Substitutions in a minibinder against a 4-phosphopantetheinyl transferase

A lone phenylalanine stands out among the valines, alanines and leucines of a binding site on 4-phosphopantetheinyl transferase from Actinomycetes. It lies on a strand, with charged loops nearby. The binder studied here was a 69-residue minibinder with four strands. All structures were modeled, and every statement about binding is a prediction computed from those models, with nothing measured.

Target sequence: MPPWRAREFLAGRGVLRDLLAAVAPWARDAEVTPTGAGKPVLAGVPGVGVSVSHDGGAVAAAVALRRAVGVDLQRPPAELPAGVVRRCLRERAAELDRLPEAERAVEFARVWTVQEACVKAEGTGLAGLPWAIDVPARPVTGRWRHFRWVVLRDAVDVPLSCAFEEWTC

Starting binder sequence: DDDDDDEVAILVRVDDDDDDDVTTRLILLRFRNSRDDGDDDDDDDDITIEVYVSSNDDKLRPVNTVTLR

Predicted starting complex, target first:
Amino acid sequence: MPPWRAREFLAGRGVLRDLLAAVAPWARDAEVTPTGAGKPVLAGVPGVGVSVSHDGGAVAAAVALRRAVGVDLQRPPAELPAGVVRRCLRERAAELDRLPEAERAVEFARVWTVQEACVKAEGTGLAGLPWAIDVPARPVTGRWRHFRWVVLRDAVDVPLSCAFEEWTC
Amino acid sequence: DDDDDDEVAILVRVDDDDDDDVTTRLILLRFRNSRDDGDDDDDDDDITIEVYVSSNDDKLRPVNTVTLR
Repeated sequence: MPPWRAREFLAGRGVLRDLLAAVAPWARDAEVTPTGAGKPVLAGVPGVGVSVSHDGGAVAAAVALRRAVGVDLQRPPAELPAGVVRRCLRERAAELDRLPEAERAVEFARVWTVQEACVKAEGTGLAGLPWAIDVPARPVTGRWRHFRWVVLRDAVDVPLSCAFEEWTC
Repeated sequence: DDDDDDEVAILVRVDDDDDDDVTTRLILLRFRNSRDDGDDDDDDDDITIEVYVSSNDDKLRPVNTVTLR
């Protein structure tokens, strides 16, 4: 494993542990293990949903009691080829194209973070087909299956979204 | 433990390569039933998310309210 990738991995684990210490301290020392689809879970602690995302120097972790949760952050892409936009947004690509040029990369990243957060909350990885999740350009909040999603625009400058089960189990 | 803990918590850390500053944000999404319209229907499926943000080491401050419809 390259050293820079190890630092990202450890940073994500550290942020998650710090968050657990604050909001679910009984679970702070639980081992974090992947499911078959790669979603992190807390060994022996089935009632605490967790999610981690990182992109370069930005790291996010999410914790929810009695809810599945997904979190995703991504920096805006430097280039935004029309084929990529159409593949990820499908019919909504025209909405993105109508935005001012300076906003398109940021709003595309926001759409993608919603799609990824939803798939992470469900725990299906790419088999969940994130590009099939209908998200409008300039997203704010919405629903997908039994999940709700929210774009967190005012908390940090990096595109960041969270998805969670609509009700506790 | 079961008091008012219906929430989602998010911790974000952003490290700026050209700056010695590290930004840390704790974000809480607290769920509220919304039911103040005067109808006889109480709190059916209207959920409000209050978004609270704390930076560095201080108080949570509300920054937004989102109604999920």

In the starting model, the binder's first strand paired with the target's backbone, A9 with target V63, L11 with target A61 and R13 with target V59. Binder V8, F31 and I49 surrounded the phenylalanine, target F164, while binder D5 and D6 formed salt bridges with target R66 and R67. Each trial was built on the best design so far and compared with it.

In trial 1, V14Q+D15P+S34R increased the predicted affinity over the starting design. On the first strand, V14 had only grazed the target, whereas the longer, polar Q14 lay against target A58 and hydrogen-bonded to target D157. Proline has no backbone hydrogen to donate, and P15 rested on target G57 where D15 had made a backbone hydrogen bond. Loop position 34 made no lasting contact either way, and binder D5 lost its salt bridge. The glutamine's new bond may have helped, though it was not tested alone. All three substitutions were carried forward.

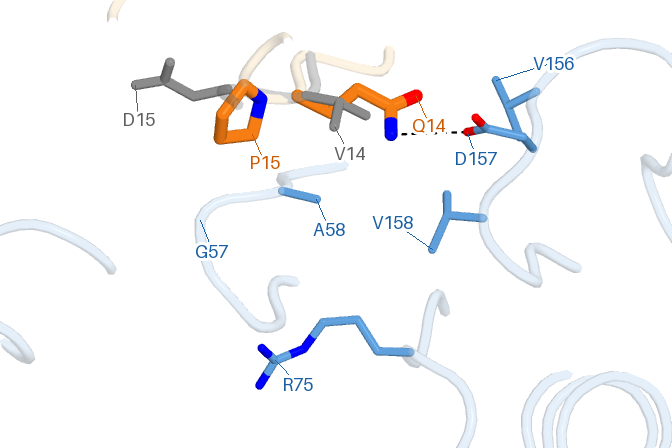
V14Q and D15P near target G57, A58 and D157, with old side chains in gray, new ones in orange and target residues in blue. Only one of the repeated predictions is pictured each time, with dashes for its possible hydrogen bonds; some don't hold up in repeat predictions, and the text doesn't count them.

After D6S+A9G+I27P in trial 2, the binder was predicted to bind far more loosely. No reliable bound structure emerged. D6 had paired with target R67, A9 had touched target V23, and I27 on the second strand had covered target A155. Serine removes a charge, and glycine and proline both tend to destabilize strands, so any of them could have contributed.

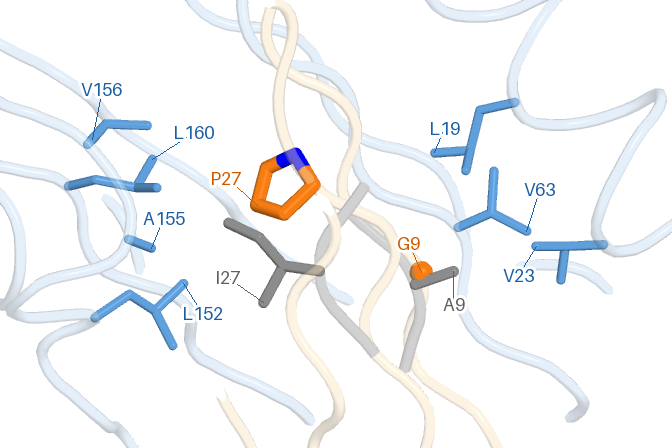
A9G and I27P with target V23, V63 and A155.

With D3N+V8E+N64D in trial 3, predicted binding went down sharply, and the model could not place the binder with confidence. Binder D3 had been free of the target and N64 had only brushed target D154, but V8 had sat against target F164. A charge in that hydrophobic cluster was a plausible cause, as was repulsion between the new aspartate and target D154.

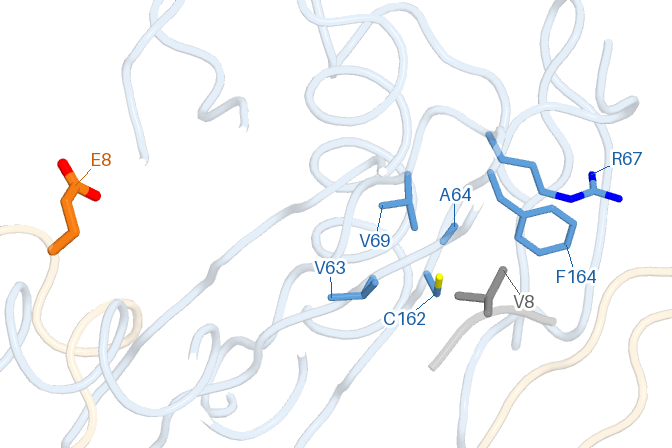
V8E near target F164, with the variant laid onto the earlier design's pose.

Trial 4 changed the binder by V12D+R13V+L68I, and a severe impairment of binding was predicted. The docked position became uncertain. V12 had contacted target V156, and R13 had lain on target V15 while forming a salt bridge with target D18. On the fourth strand, L68 had touched target T141, R148 and F164. Charging a hydrophobic position and removing a salt bridge, side by side on the pairing strand, probably mattered more than swapping leucine for its isomer.

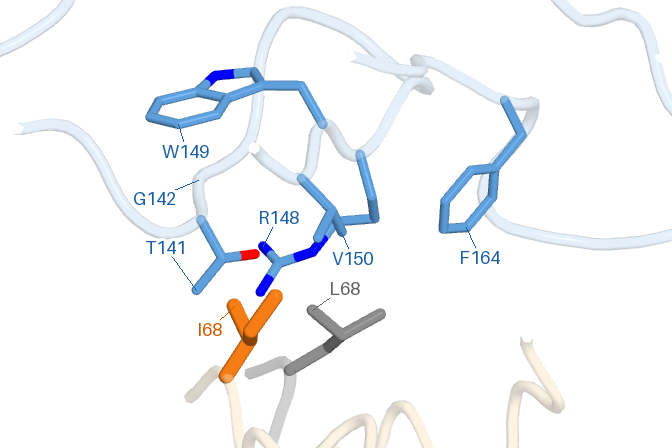
L68I near target T141, R148 and F164, with the variant laid onto the earlier design's pose.

In trial 5, A9R+I10Y greatly decreased the predicted affinity and left no dependable model of the complex. A9 had fitted against target V23, and I10 against target A62 and C162. Both replacements are bulkier and more polar, and may have kept the binder's first strand from approaching closely enough to pair.

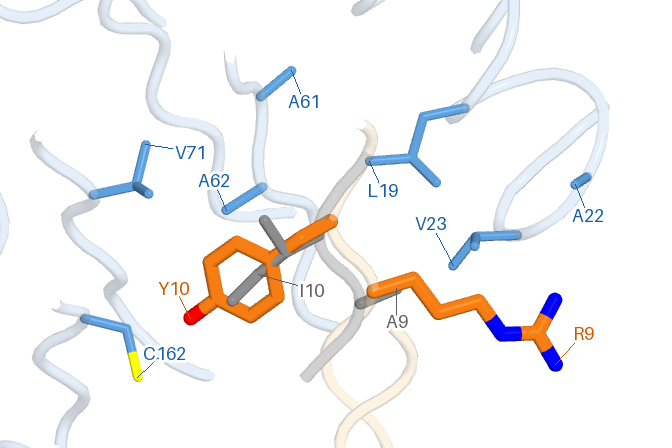
A9R and I10Y among target V23, A62 and C162.

After S55V+L68V in trial 6, the binder was expected to bind more tightly. The shorter V68 kept target T141 and R148, gave up F164 and picked up G142. Position 55, on the third strand, stayed off the interface, although valine generally suits strands better than serine. Binder D5 regained target R66, made a backbone hydrogen bond to R67 and touched T168. Meanwhile binder I10, V12 and Q14 lost packing against target A62, V156 and A58, respectively. The gain could have come from a better fit, a steadier sheet or both. This became the best design so far.

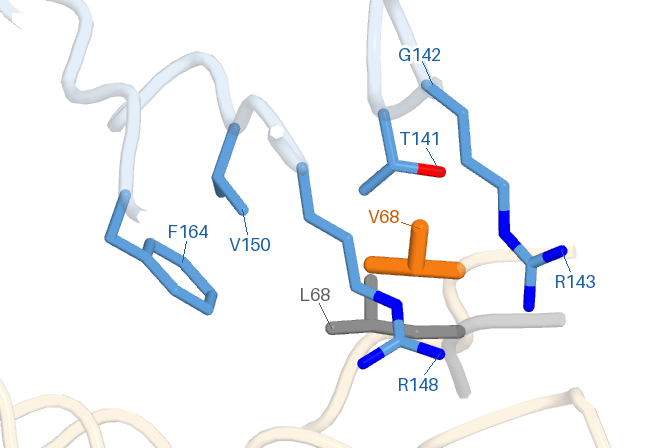
L68V with target T141, G142, R148 and F164.

With L28I+R35A+D37A in trial 7, predicted binding stayed about level. Neither position 28 on the second strand nor the two loop positions engaged the target, before or after. Elsewhere, binder I10 recovered target A62 and binder N33 left target W167. The substitutions were not kept.

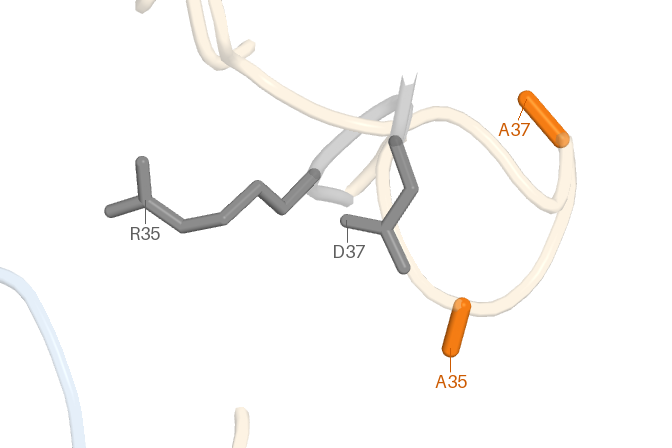
R35A and D37A, with the old binder laid onto the new pose and no target residue close enough to draw.

Trial 8 introduced D19T+V22I+T65V, with no net effect on predicted binding. These loop and strand positions also lay off the interface. Binder I10 and Q14 gained some packing, but that did not translate into an advantage, and the best design so far was unchanged.

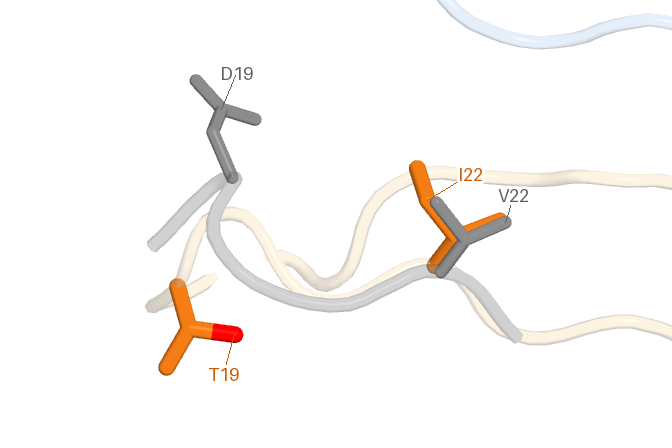
V22I and D19T, with no target residue close enough to draw.

In trial 9, D4N+R25T+D46K decreased the predicted affinity. T25 on the second strand still touched target V156, as R25 had. The loop aspartates D4 and D46 had skimmed target L65 and R143, and their replacements made no stable contact. Neighboring binder D45 lost its backbone hydrogen bonds to target R143 and R148, which may explain some of the decline, though the responsible substitution was unclear.

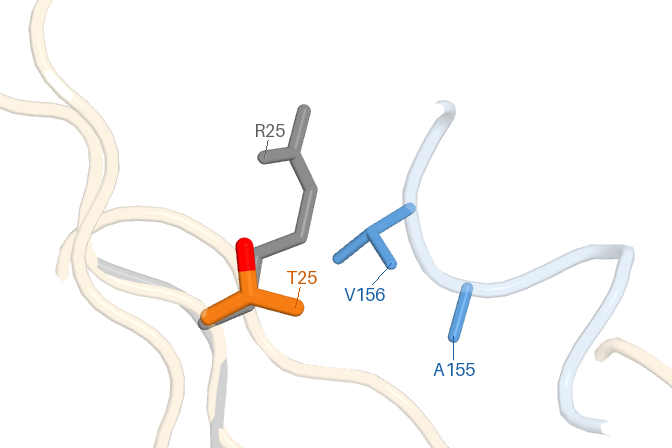
R25T beside target A155 and V156.

After D57G+T65V in trial 10, the binder was expected to bind much as before, and neither substitution was retained. Both positions remained clear of the target. Binder V63 and N64 lost their packing on target D154, and binder D45 gained packing on target R143, so these peripheral contacts seemed able to shift at little cost.

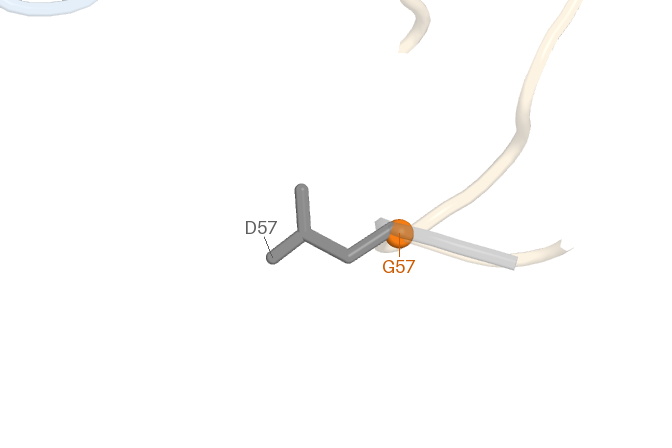
D57G, with no target residue close enough to draw.

With L26W+D46L+N64Y in trial 11, predicted binding held steady. The large W26 on the second strand reached target L19 and A22, where leucine had hardly touched L19. Y64 traded asparagine's hydrogen bond and packing with target D154 for a bond to the backbone of target V151 and packing on R153. L46 made no contact, and binder D5 and D45 lost backbone bonds to target R67 and R143. Gains and losses may have canceled, and the variant was set aside.

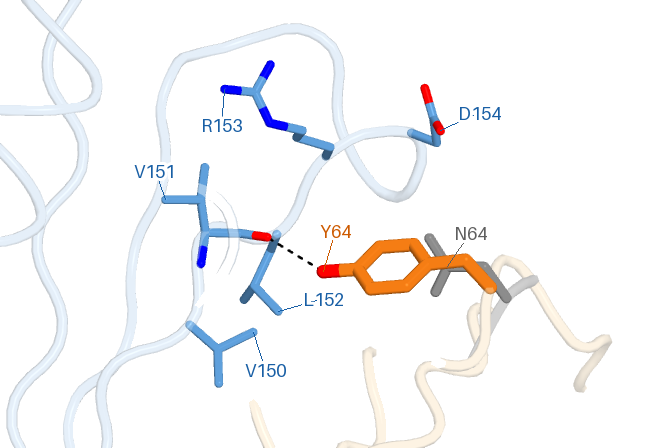
N64Y beside target V151, R153 and D154.

Trial 12 brought I47V+V63K, and impaired binding was predicted. On the third strand, I47 had touched both target R148 and F164, but valine, one carbon shorter, reached only R148. Binder K63 lay against target D154 as valine had, without forming a salt bridge. Thinner packing around the phenylalanine was a reasonable explanation, although binder D5 and N33 also lost contacts.

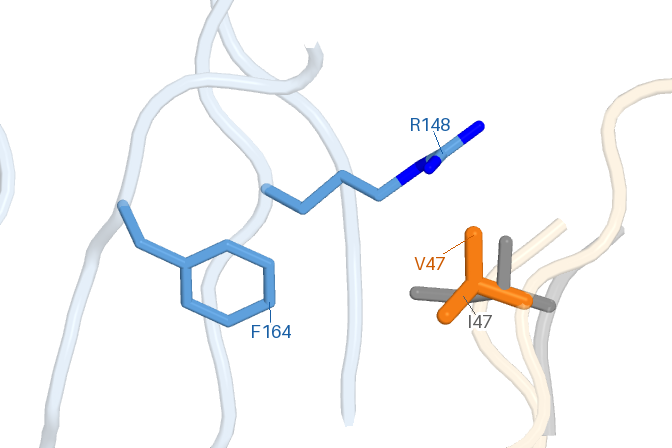
I47V with target R148 and F164.

In trial 13, I10D+R13M+L29I caused a large decrease in predicted affinity, and the binder docked differently. D10 lost isoleucine's contact with target C162. M13 left target V15, D18 and V59 for W112, E116 and L126. On the second strand, residue 29 moved from target C162 to pair with the backbone of target A61 and V63, taking over the first strand's partners. Charging position 10 and neutralizing position 13 may have undermined the original arrangement.

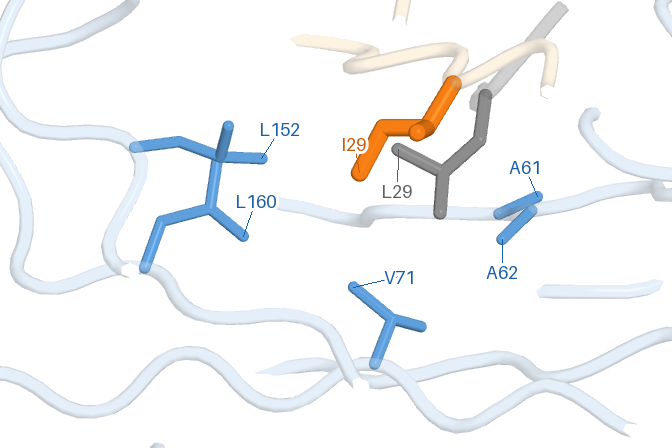
L29I with target A61, A62, V71 and L160, with the old binder laid onto the new pose.

After D4M+R35H+I47L in trial 14, the binder was expected to bind about as well as the best design so far, which stayed in place. Unlike valine, L47 kept both target R148 and F164, suggesting that reach mattered more here than branching. M4 added hydrophobic contact with target V23 and L65, with no evident overall benefit, and H35 stayed away from the target.

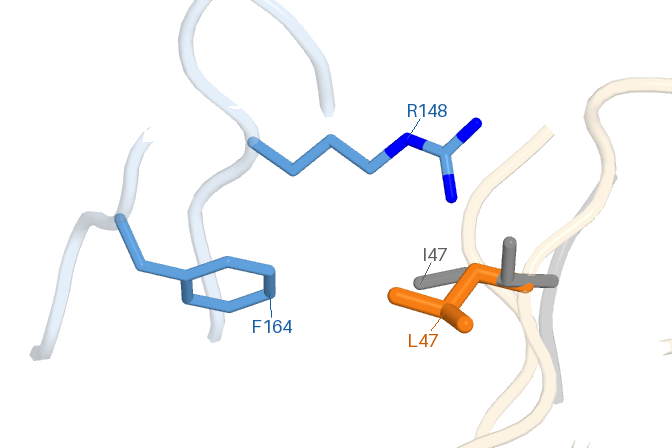
I47L with target R148 and F164.

With D4E+R13K+F31D in trial 15, predicted binding went down. K13 preserved the arginine's packing on target V15, its salt bridge with D18 and its backbone pairing with V59. E4 made no lasting contact. On the second strand, F31 had lain against target R67 and F164, and aspartate touched neither. Loss of the aromatic ring was the likeliest cause.

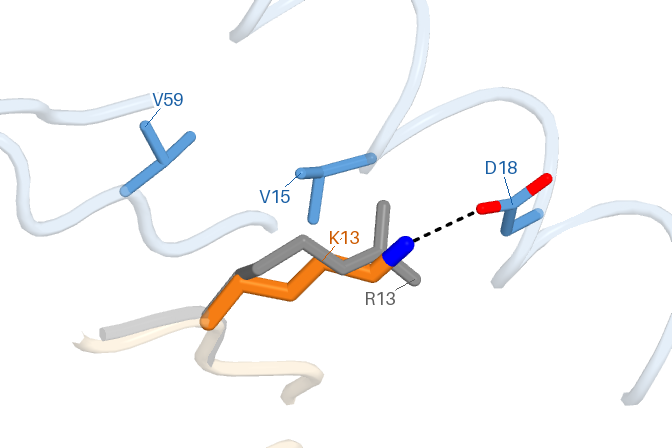
R13K with target V15, D18 and V59.

Trial 16 altered the binder by D5I+R35A+D46K, and essentially no change in binding was predicted. I5 lost the aspartate's contacts with target R66, R67 and T168, while binder D6 gained packing on R67. A35 and K46 did not engage the target. The D5 salt bridge therefore appeared dispensable, and D46K looked less likely to have caused the decline in trial 9 on its own. The variant was not adopted.

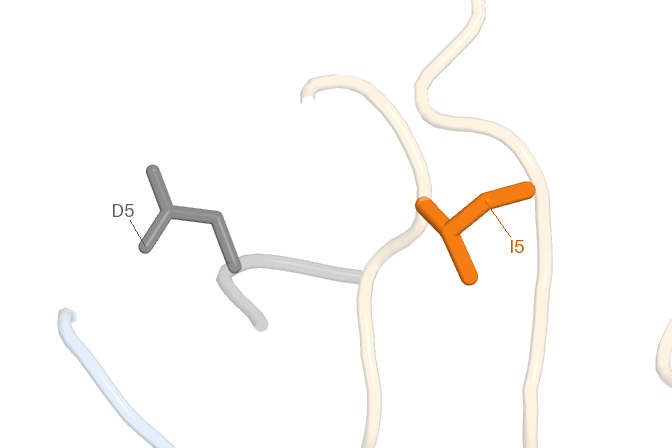
D5I, with the old binder laid onto the new pose and no target residue close enough to draw.

In trial 17, I27V+F31N decreased the predicted affinity. The smaller V27 kept target L152 but lost A155. N31 touched target W167 in place of R67 and F164, and binder I49 also lost target F164. As in trial 15, a small polar residue at position 31 accompanied a decline, though the shortening at 27 could have shared the blame.

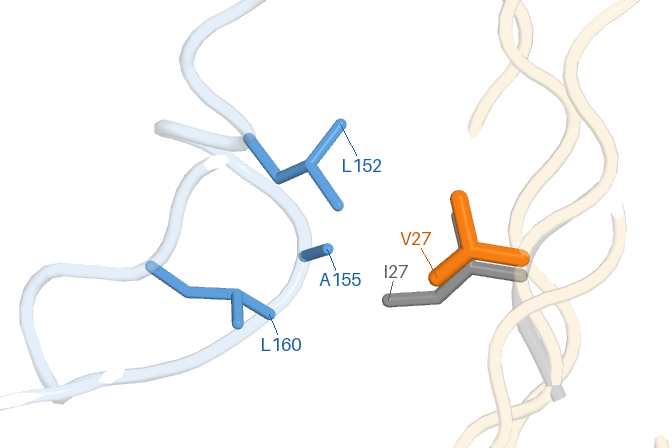
I27V with target L152, A155 and L160.

The best design overall came from trial 6 and carried V14Q+D15P+S34R+S55V+L68V. Its interface was modeled with confidence, and it was predicted to bind far better than the starting design.

Final binder sequence: DDDDDDEVAILVRQPDDDDDDVTTRLILLRFRNRRDDGDDDDDDDDITIEVYVSVNDDKLRPVNTVTVR

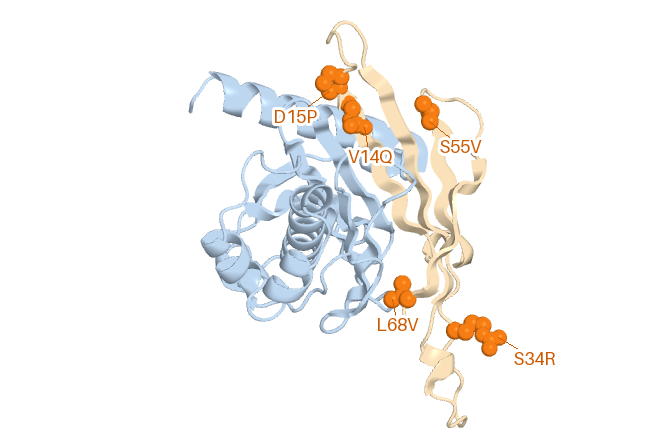
The final complex, with the target in pale blue, the binder in pale orange and side chains that differ from the start as orange spheres.

Since substitutions were always tested in groups, preferences at single positions remain inferences. The predictions favored a binder whose first strand paired with target V59, A61 and V63, with a small residue at binder position 9, hydrophobic ones at 10 and 11, and a positive charge at 13 facing target D18. Around target F164, they favored valine at binder position 8, an aromatic ring at 31, and isoleucine or leucine at 47, alongside I49. Binder I27 covered target L152 and A155. At the edges, the preferred design had glutamine at 14 reaching target D157, proline at 15 against target G57 and valine at 68 beside target T141 and G142.

The predictions argued against acidic residues at binder positions 8, 10 and 12, bulk at 9 and 10, glycine at 9 together with proline at 27, and small polar residues at 31. Added peripheral packing brought no clear gain, so this target appeared chiefly to want an intact strand pairing and close hydrophobic cover for its phenylalanine.